Student: A phenylalanine in a loop of this target lies against both of the binder's first two helices. The target is a bacterial Glyoxalase/Bleomycin resistance-like N-terminal domain-containing protein: MQYNREIYVNLPVADLDRSITFFKALGFEFNEDFTDDKCACLIIGEKSYVMLLPPSIYGGFIPGKSIADAAVTSEVLVAVSTPSREAVDTMIADAIAAGGSEYRETADHGWAYYRAFQDLDDHIWEAMAIDESLLPAEMKEKGS

The starting design is a 73-residue minibinder: NKGLLEYVFGMAVYLKSSHFLKMISKYGKRHYPEMSDSDKEKFDELVKLLEEGDEKNDEKIVELLRELIKGVD

Tutor: None of these binders has been made or tested; structures and outcomes alike are computed.

Student: With N1D+Y14F+M23S+R30K, would you expect a stronger or weaker binder?

Tutor: Much weaker, by prediction. In the starting design, Asn1 hydrogen-bonds to target Tyr49, Tyr14 meets target Phe61, Met23 covers target Phe34, Asp36 and Cys39, and Arg30 pairs with target Asp33. Serine may be too small to stand in for methionine, but the variant has no reliable placement to inspect. The start remains the running best.

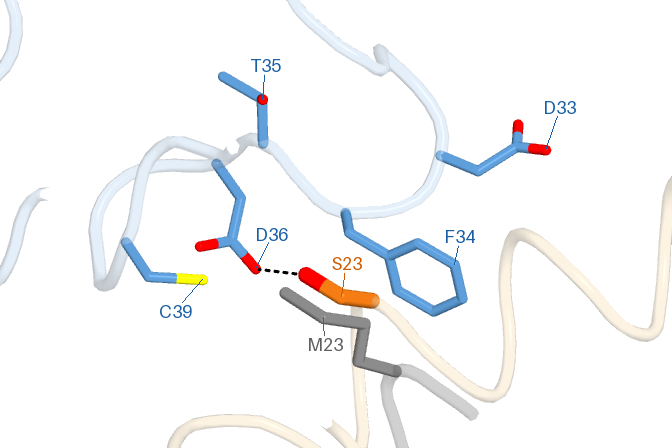
M23S, with the old side chain gray, the new one orange, and target residues including Phe34, Asp36 and Cys39 blue. The close-ups each come from a single predicted structure, whose polar contacts are dashed; some don't hold up in repeat predictions, and the text doesn't count them.

Student: Does N1L+Y7F+L15E+Y27P make it bind better?

Tutor: No, it is predicted to bind far worse, and its position is uncertain. Phe7 lacks the hydroxyl that lets Tyr7 hydrogen-bond to target Asn10, and Glu15 brings charge where leucine lay against target Gly60 and Phe61. Proline may also distort helix 2.

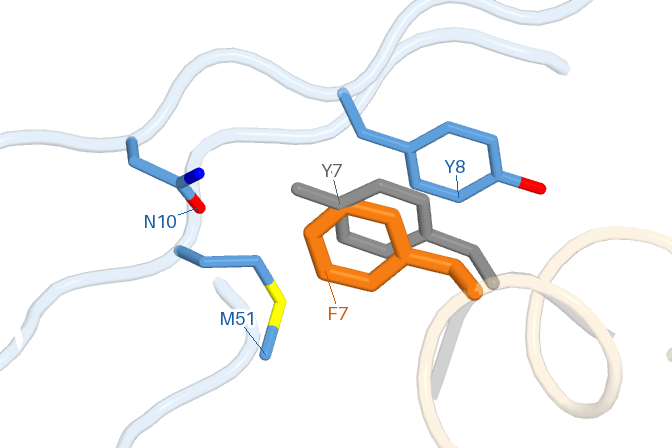
Y7F beside target Tyr8, Asn10 and Met51.

Student: Summarise what G71N does to binding.

Tutor: Predicted binding is essentially unaltered. Neither residue at this helix 4 position keeps contact with the target, and the replacement is not kept.

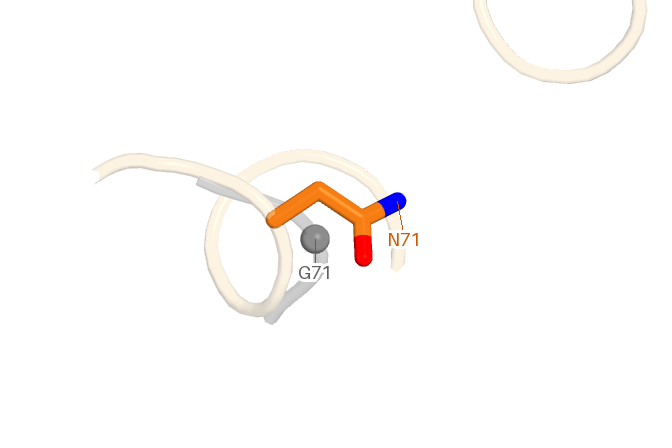
G71N, with no target residue near enough to draw.

Student: Should N1G+Y14Q+F20L+Y27F go into affinity maturation?

Tutor: No; it seems to undermine predicted binding. Binder Phe20 rests on target Lys38, Cys39 and Ile57, whereas Leu20 only grazes the cysteine. Gly1 loses the hydrogen bond to target Tyr49, while Gln14 and Phe27 keep their partners. Losing the ring at position 20 is one plausible cause.

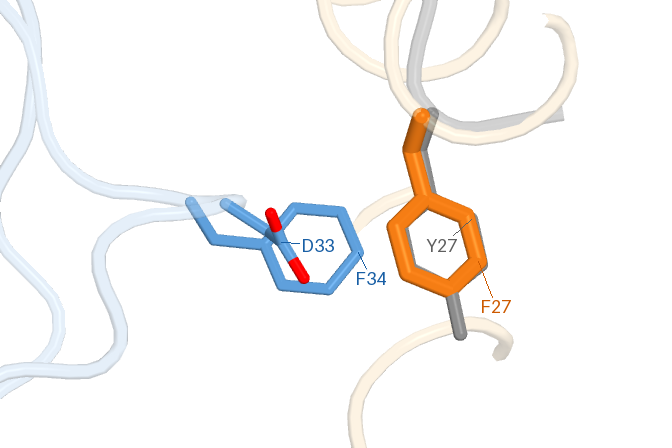
Y27F beside target Asp33 and Phe34.

Student: Would L4I+L5Y+Y7F+Y14F give a stronger or weaker binder?

Tutor: Weaker, as modelled, with no dependable bound structure. In helix 1, Leu4 nestles among target Tyr8, Asn31, Phe34, Cys41 and Tyr49, and Leu5 also meets target Phe34. The new shapes may fit less well, and the Tyr7 hydroxyl is again missing.

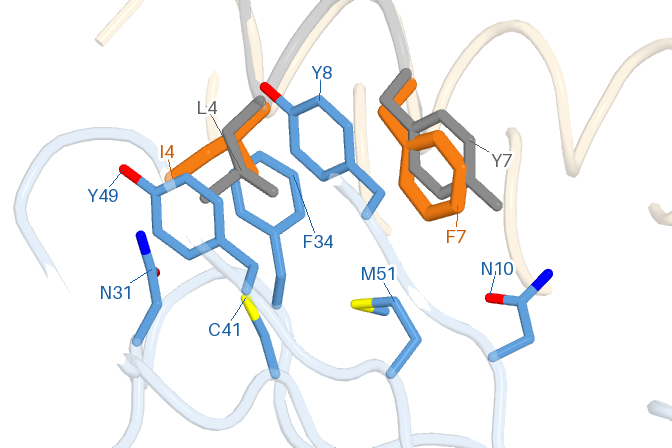
L4I+Y7F among target Tyr8, Asn10, Phe34 and Tyr49.

Student: Does M11L alone improve binding?

Tutor: No, computed binding falls. Met11 in helix 1 lies against target Phe61, and the leucine variant cannot be placed with confidence. Methionine's longer, flexible chain may suit that ring better than a branched one.

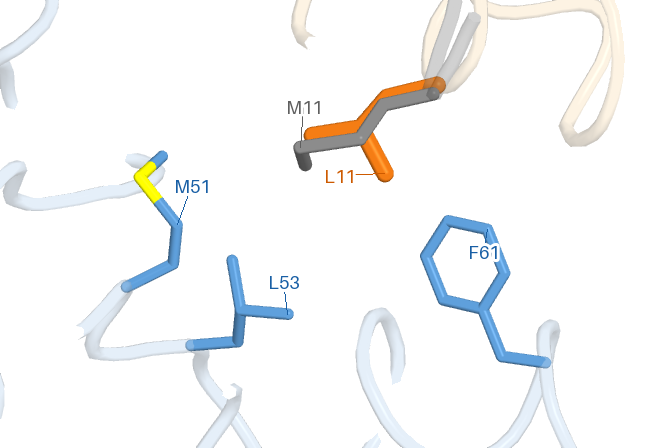
M11L near target Met51, Leu53 and Phe61.

Student: What is the binding consequence of R30K alone?

Tutor: Enhanced binding is predicted, and this becomes the running best. Both arginine and lysine form a salt bridge from helix 2 to target Asp33, so the contacts don't explain the gain. Notice that the first variant's poor result concealed this useful replacement.

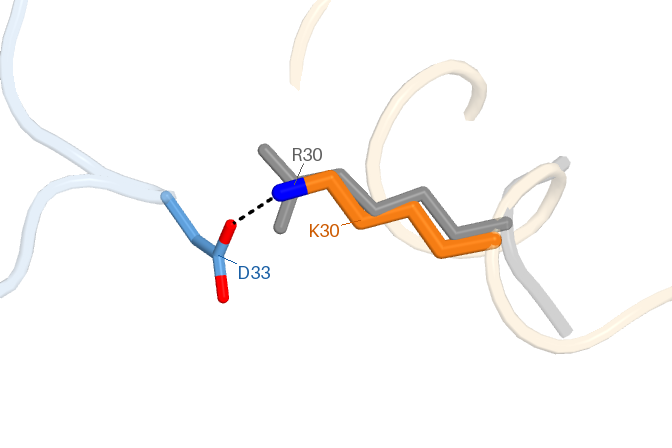
R30K beside target Asp33.

Student: Should L15A be carried forward too?

Tutor: No; it is expected to weaken binding. Leu15 in helix 1 reaches target Gly60 and Phe61, but alanine reaches only Phe61, and binder Phe20 loses target Lys38. Binder Met11 picks up target Leu53, apparently without making up the difference.

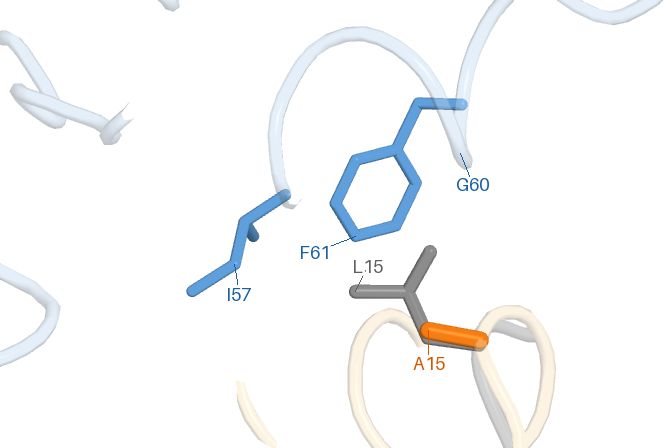
L15A near target Ile57, Gly60 and Phe61.

Student: Would you call F9Y+L21F+G28F+F43H stronger or weaker?

Tutor: Stronger, by prediction, and all four join Lys30 in the running best. These positions in helices 1 to 3 have no lasting target contact before or after. They might alter how the binder's helices pack together, but that is conjecture.

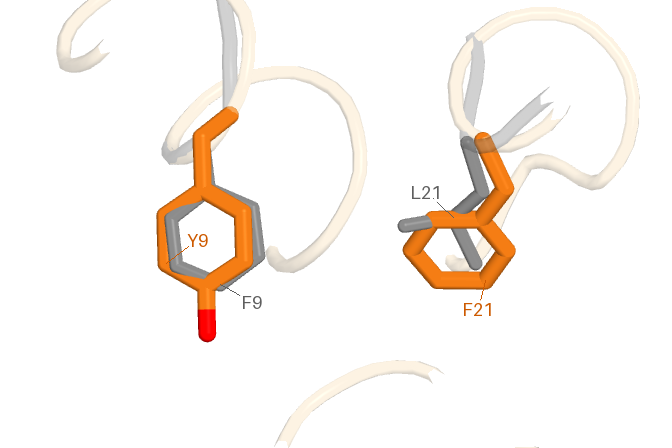
F9Y+L21F, with no target residue within drawing range.

Student: Does N1G+L4P+I24L+H31R help it bind?

Tutor: Yes, predicted binding goes up, making this the running best. Arg31 adds a salt bridge to target Asp33 that histidine lacked, Leu24 brushes target Phe34, and binder Tyr7 gains target Met51. In exchange, Gly1 gives up hydrogen bonds to target Tyr49 and the Glu46 backbone. Pro4 keeps only target Phe34 and Tyr49 and loses the backbone hydrogen bond to target Tyr8. Proline is often tolerated at a helix's start, and the added charge may suit this acidic loop, but no single replacement can take the credit.

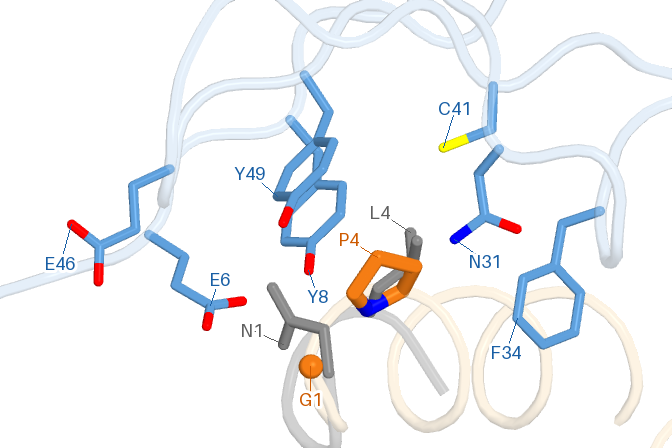
L4P+N1G near target Tyr8, Phe34, Glu46 and Tyr49.

Student: Sum up the effect of G3Y+Y7W+M11V+R31N.

Tutor: Greatly reduced binding is predicted. Trp7 still lies on target Tyr8 and Met51 but loses the hydrogen bond to Asn10, and binder Asn31 cannot keep the salt bridge. Val11 still meets target Phe61, and Tyr3 adds contact with target Glu6 and Lys47. The lost polar links may outweigh that extra packing.

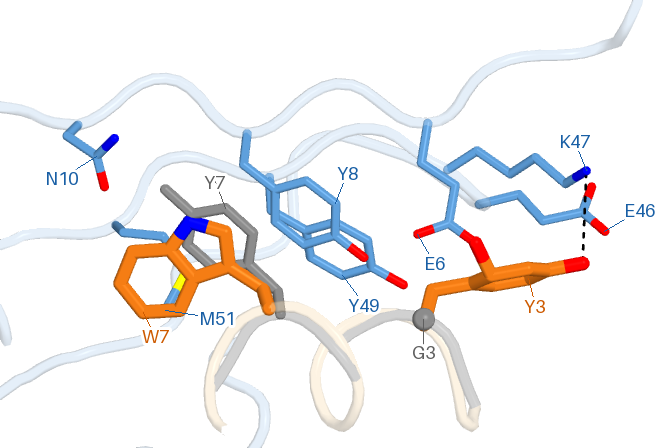
Y7W+G3Y near target Glu6, Tyr8, Asn10 and Lys47.

Student: Does L15N belong in affinity maturation?

Tutor: No; modelled binding suffers. Like alanine, asparagine keeps target Phe61 but loses Gly60, with the same shifts at binder Met11 and Phe20. This patch seems to favor leucine's nonpolar bulk.

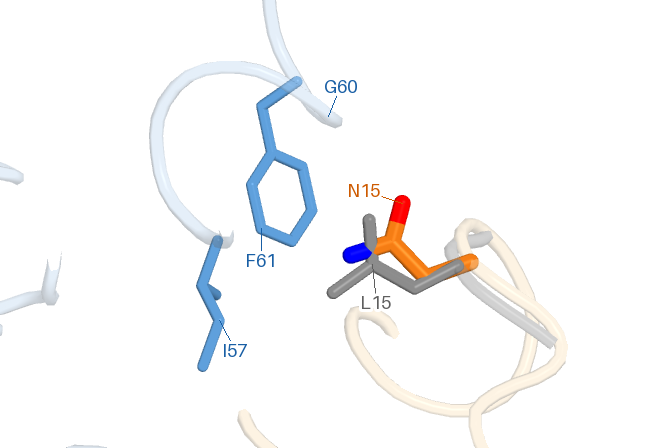
L15N near target Ile57, Gly60 and Phe61.

Student: If Y7T+H19Y+M23E+Y27W were made, would binding be stronger or weaker?

Tutor: Far weaker, as computed. Glu23 abandons methionine's packing and puts a negative charge beside target Asp36, which probably repels it. Thr7 loses target Asn10 and Met51. Tyr19 preserves histidine's hydrogen bond to target Asp36 and Trp27 adds one to target Asp33, without rescuing the variant.

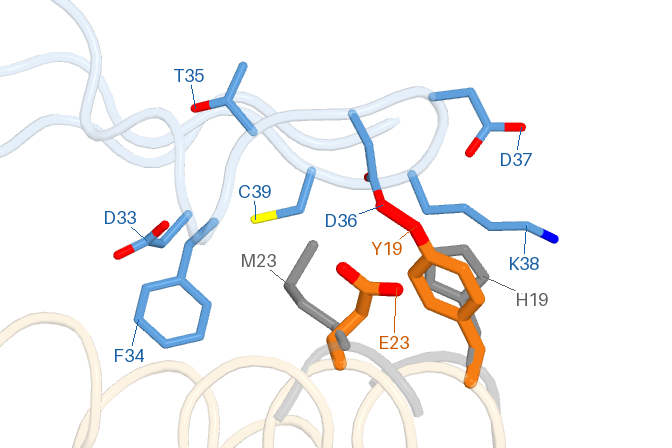
H19Y+M23E beside target Phe34, Asp36 and Lys38.

Student: Does F20V make it bind better?

Tutor: No, predicted binding is far worse. Valine holds none of the ring's contacts with target Lys38, Cys39 and Ile57. Since this replacement stands alone, it suggests that being hydrophobic is not enough here: the side chain needs reach.

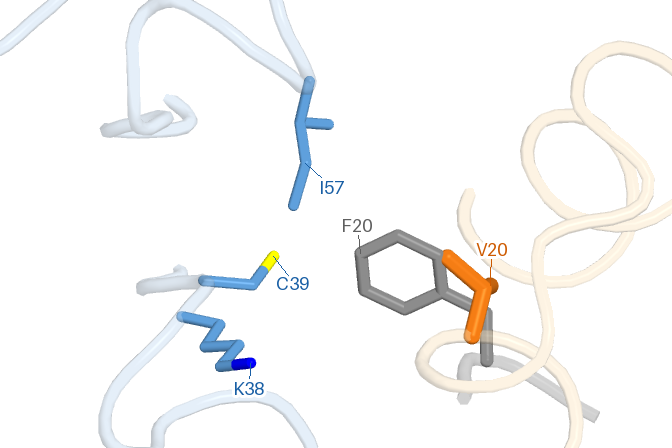
F20V near target Lys38, Cys39 and Ile57.

Student: What does Y27F by itself mean for binding?

Tutor: About the same binding is expected, so the running best keeps Tyr27. Either ring lies against target Asp33 and Phe34, and the hydroxyl appears dispensable.

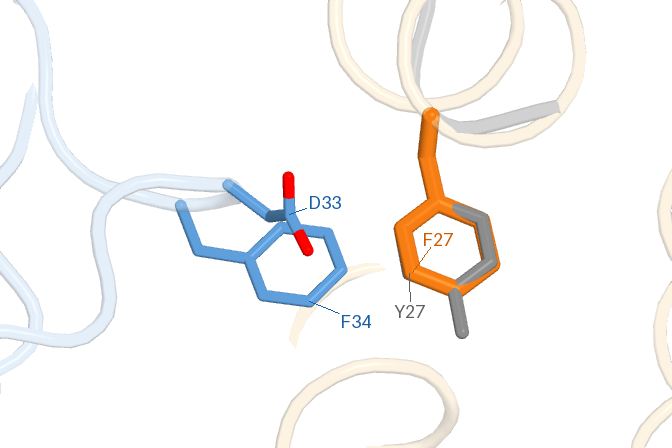
Y27F next to target Asp33 and Phe34.

Student: Should Y14P+L15K+M23Q+R31F be taken forward?

Tutor: No; it is predicted to undermine binding severely, and no trustworthy arrangement emerges. Proline may disrupt helix 1 where it meets target Phe61. Lys15 and Gln23 put polar groups at packing positions, and Phe31 cannot form the salt bridge to target Asp33.

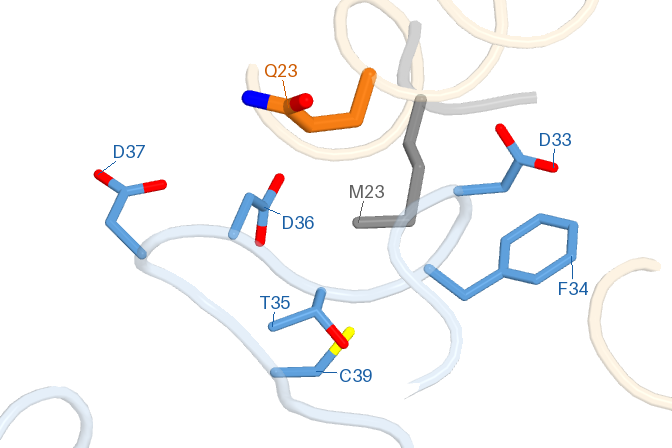
M23Q, overlaid on the earlier design's pose, near target Phe34, Asp36 and Cys39.

Student: Would L5W+Y7A+M11L+R31H be stronger or weaker?

Tutor: Much weaker, in the prediction. Much of the packing survives: Trp5 meets target Phe34, Ala7 target Tyr8 and Met51, and Leu11 target Phe61 and now Leu53. However, the hydrogen bond to target Asn10 and position 31's salt bridge disappear, and binder Glu6 comes close to the target's own Glu6. Any of these could contribute.

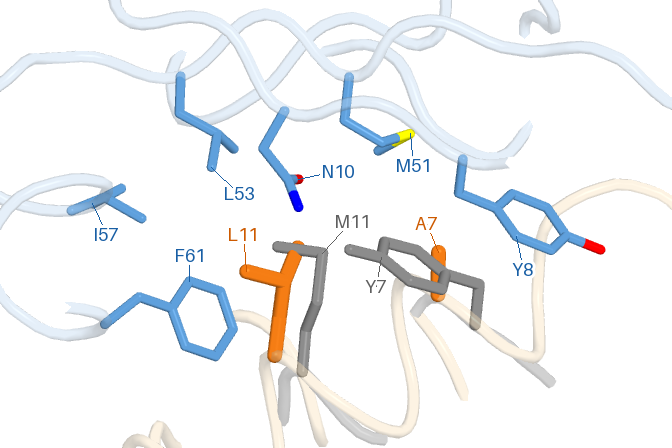
Y7A+M11L near target Tyr8, Asn10, Leu53 and Phe61.

Student: Is binding any better with Y7D+V8R+L15V+Y27D?

Tutor: No, it is computed to be far worse, with no settled placement. Charges replace binder Tyr7 and both Val8 and Tyr27, which flank target Phe34. Burying charge is costly, and Asp27 might also repel target Asp33.

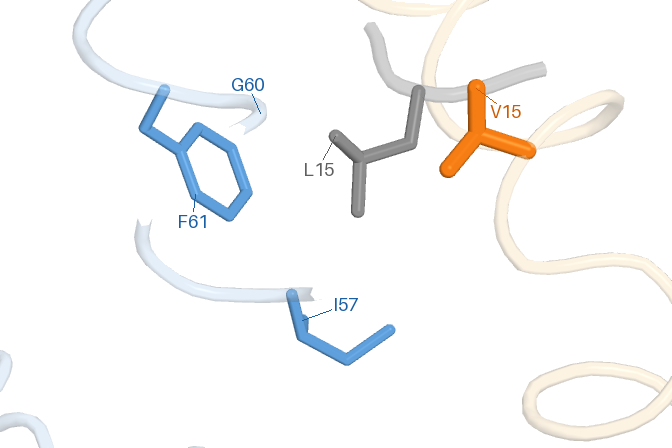
L15V, overlaid on the earlier design's pose, near target Ile57, Gly60 and Phe61.

Student: Summarise the consequence of Y7A+M23K+L24M+K30L.

Tutor: Sharply reduced binding is predicted. Lys23 gains a salt bridge to target Asp36 but loses Cys39. Ala7 loses target Asn10 and Met51, Met24 loses the faint touch on target Phe34, and Leu30 forfeits the bridge to target Asp33. The new charge pair apparently cannot offset all that.

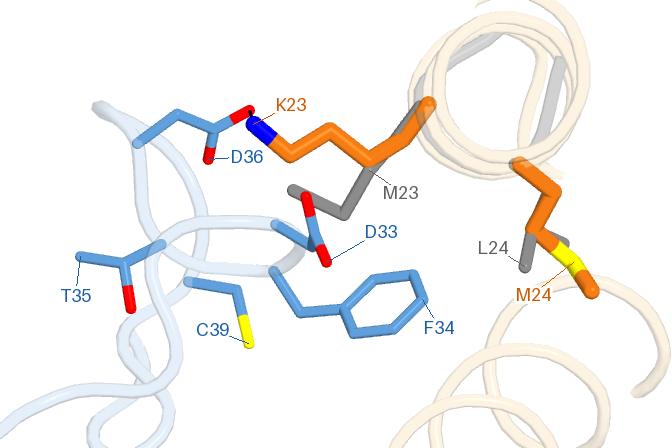
M23K+L24M near target Phe34, Asp36 and Cys39.

Student: Which design comes out best, and what does this target want?

Tutor: The best combines R30K, F9Y+L21F+G28F+F43H and N1G+L4P+I24L+H31R. It has a confidently modelled interface and is predicted to bind far better than the start: GKGPLEYVYGMAVYLKSSHFFKMLSKYFKKRYPEMSDSDKEKHDELVKLLEEGDEKNDEKIVELLRELIKGVD

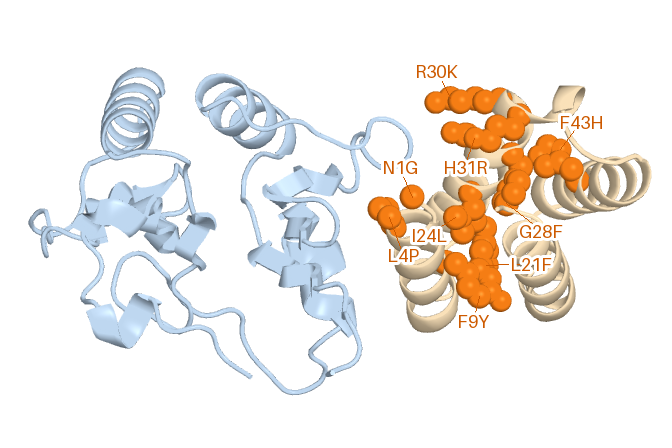
The final complex, with the target pale blue, the binder pale orange, and side chains that differ from the start as orange spheres.

Tutor: The predictions favor surrounding target Phe34 with nonpolar surface, here from binder Pro4, Leu5, Val8, Met23 and a ring at position 27, either tyrosine or phenylalanine. Target Phe61 is covered by binder Met11, Tyr14 and Leu15. Single replacements support a flexible methionine at 11, a bulky leucine at 15 and, most strongly, the large ring of Phe20.

They also favor positive charge beside target Asp33, from Lys30 and probably Arg31, and a Tyr7 that hydrogen-bonds to target Asn10, though positions 7, 23 and 31 change only alongside others. Binder Gly3 and His19 supply hydrogen bonds to target Tyr8 and Asp36 respectively, and replacements away from the interface can help too. The predictions argue against shrinking the hydrophobic anchors and, less directly, against acids facing target Asp33 or Asp36, charges at packing positions, and proline in the body of a helix.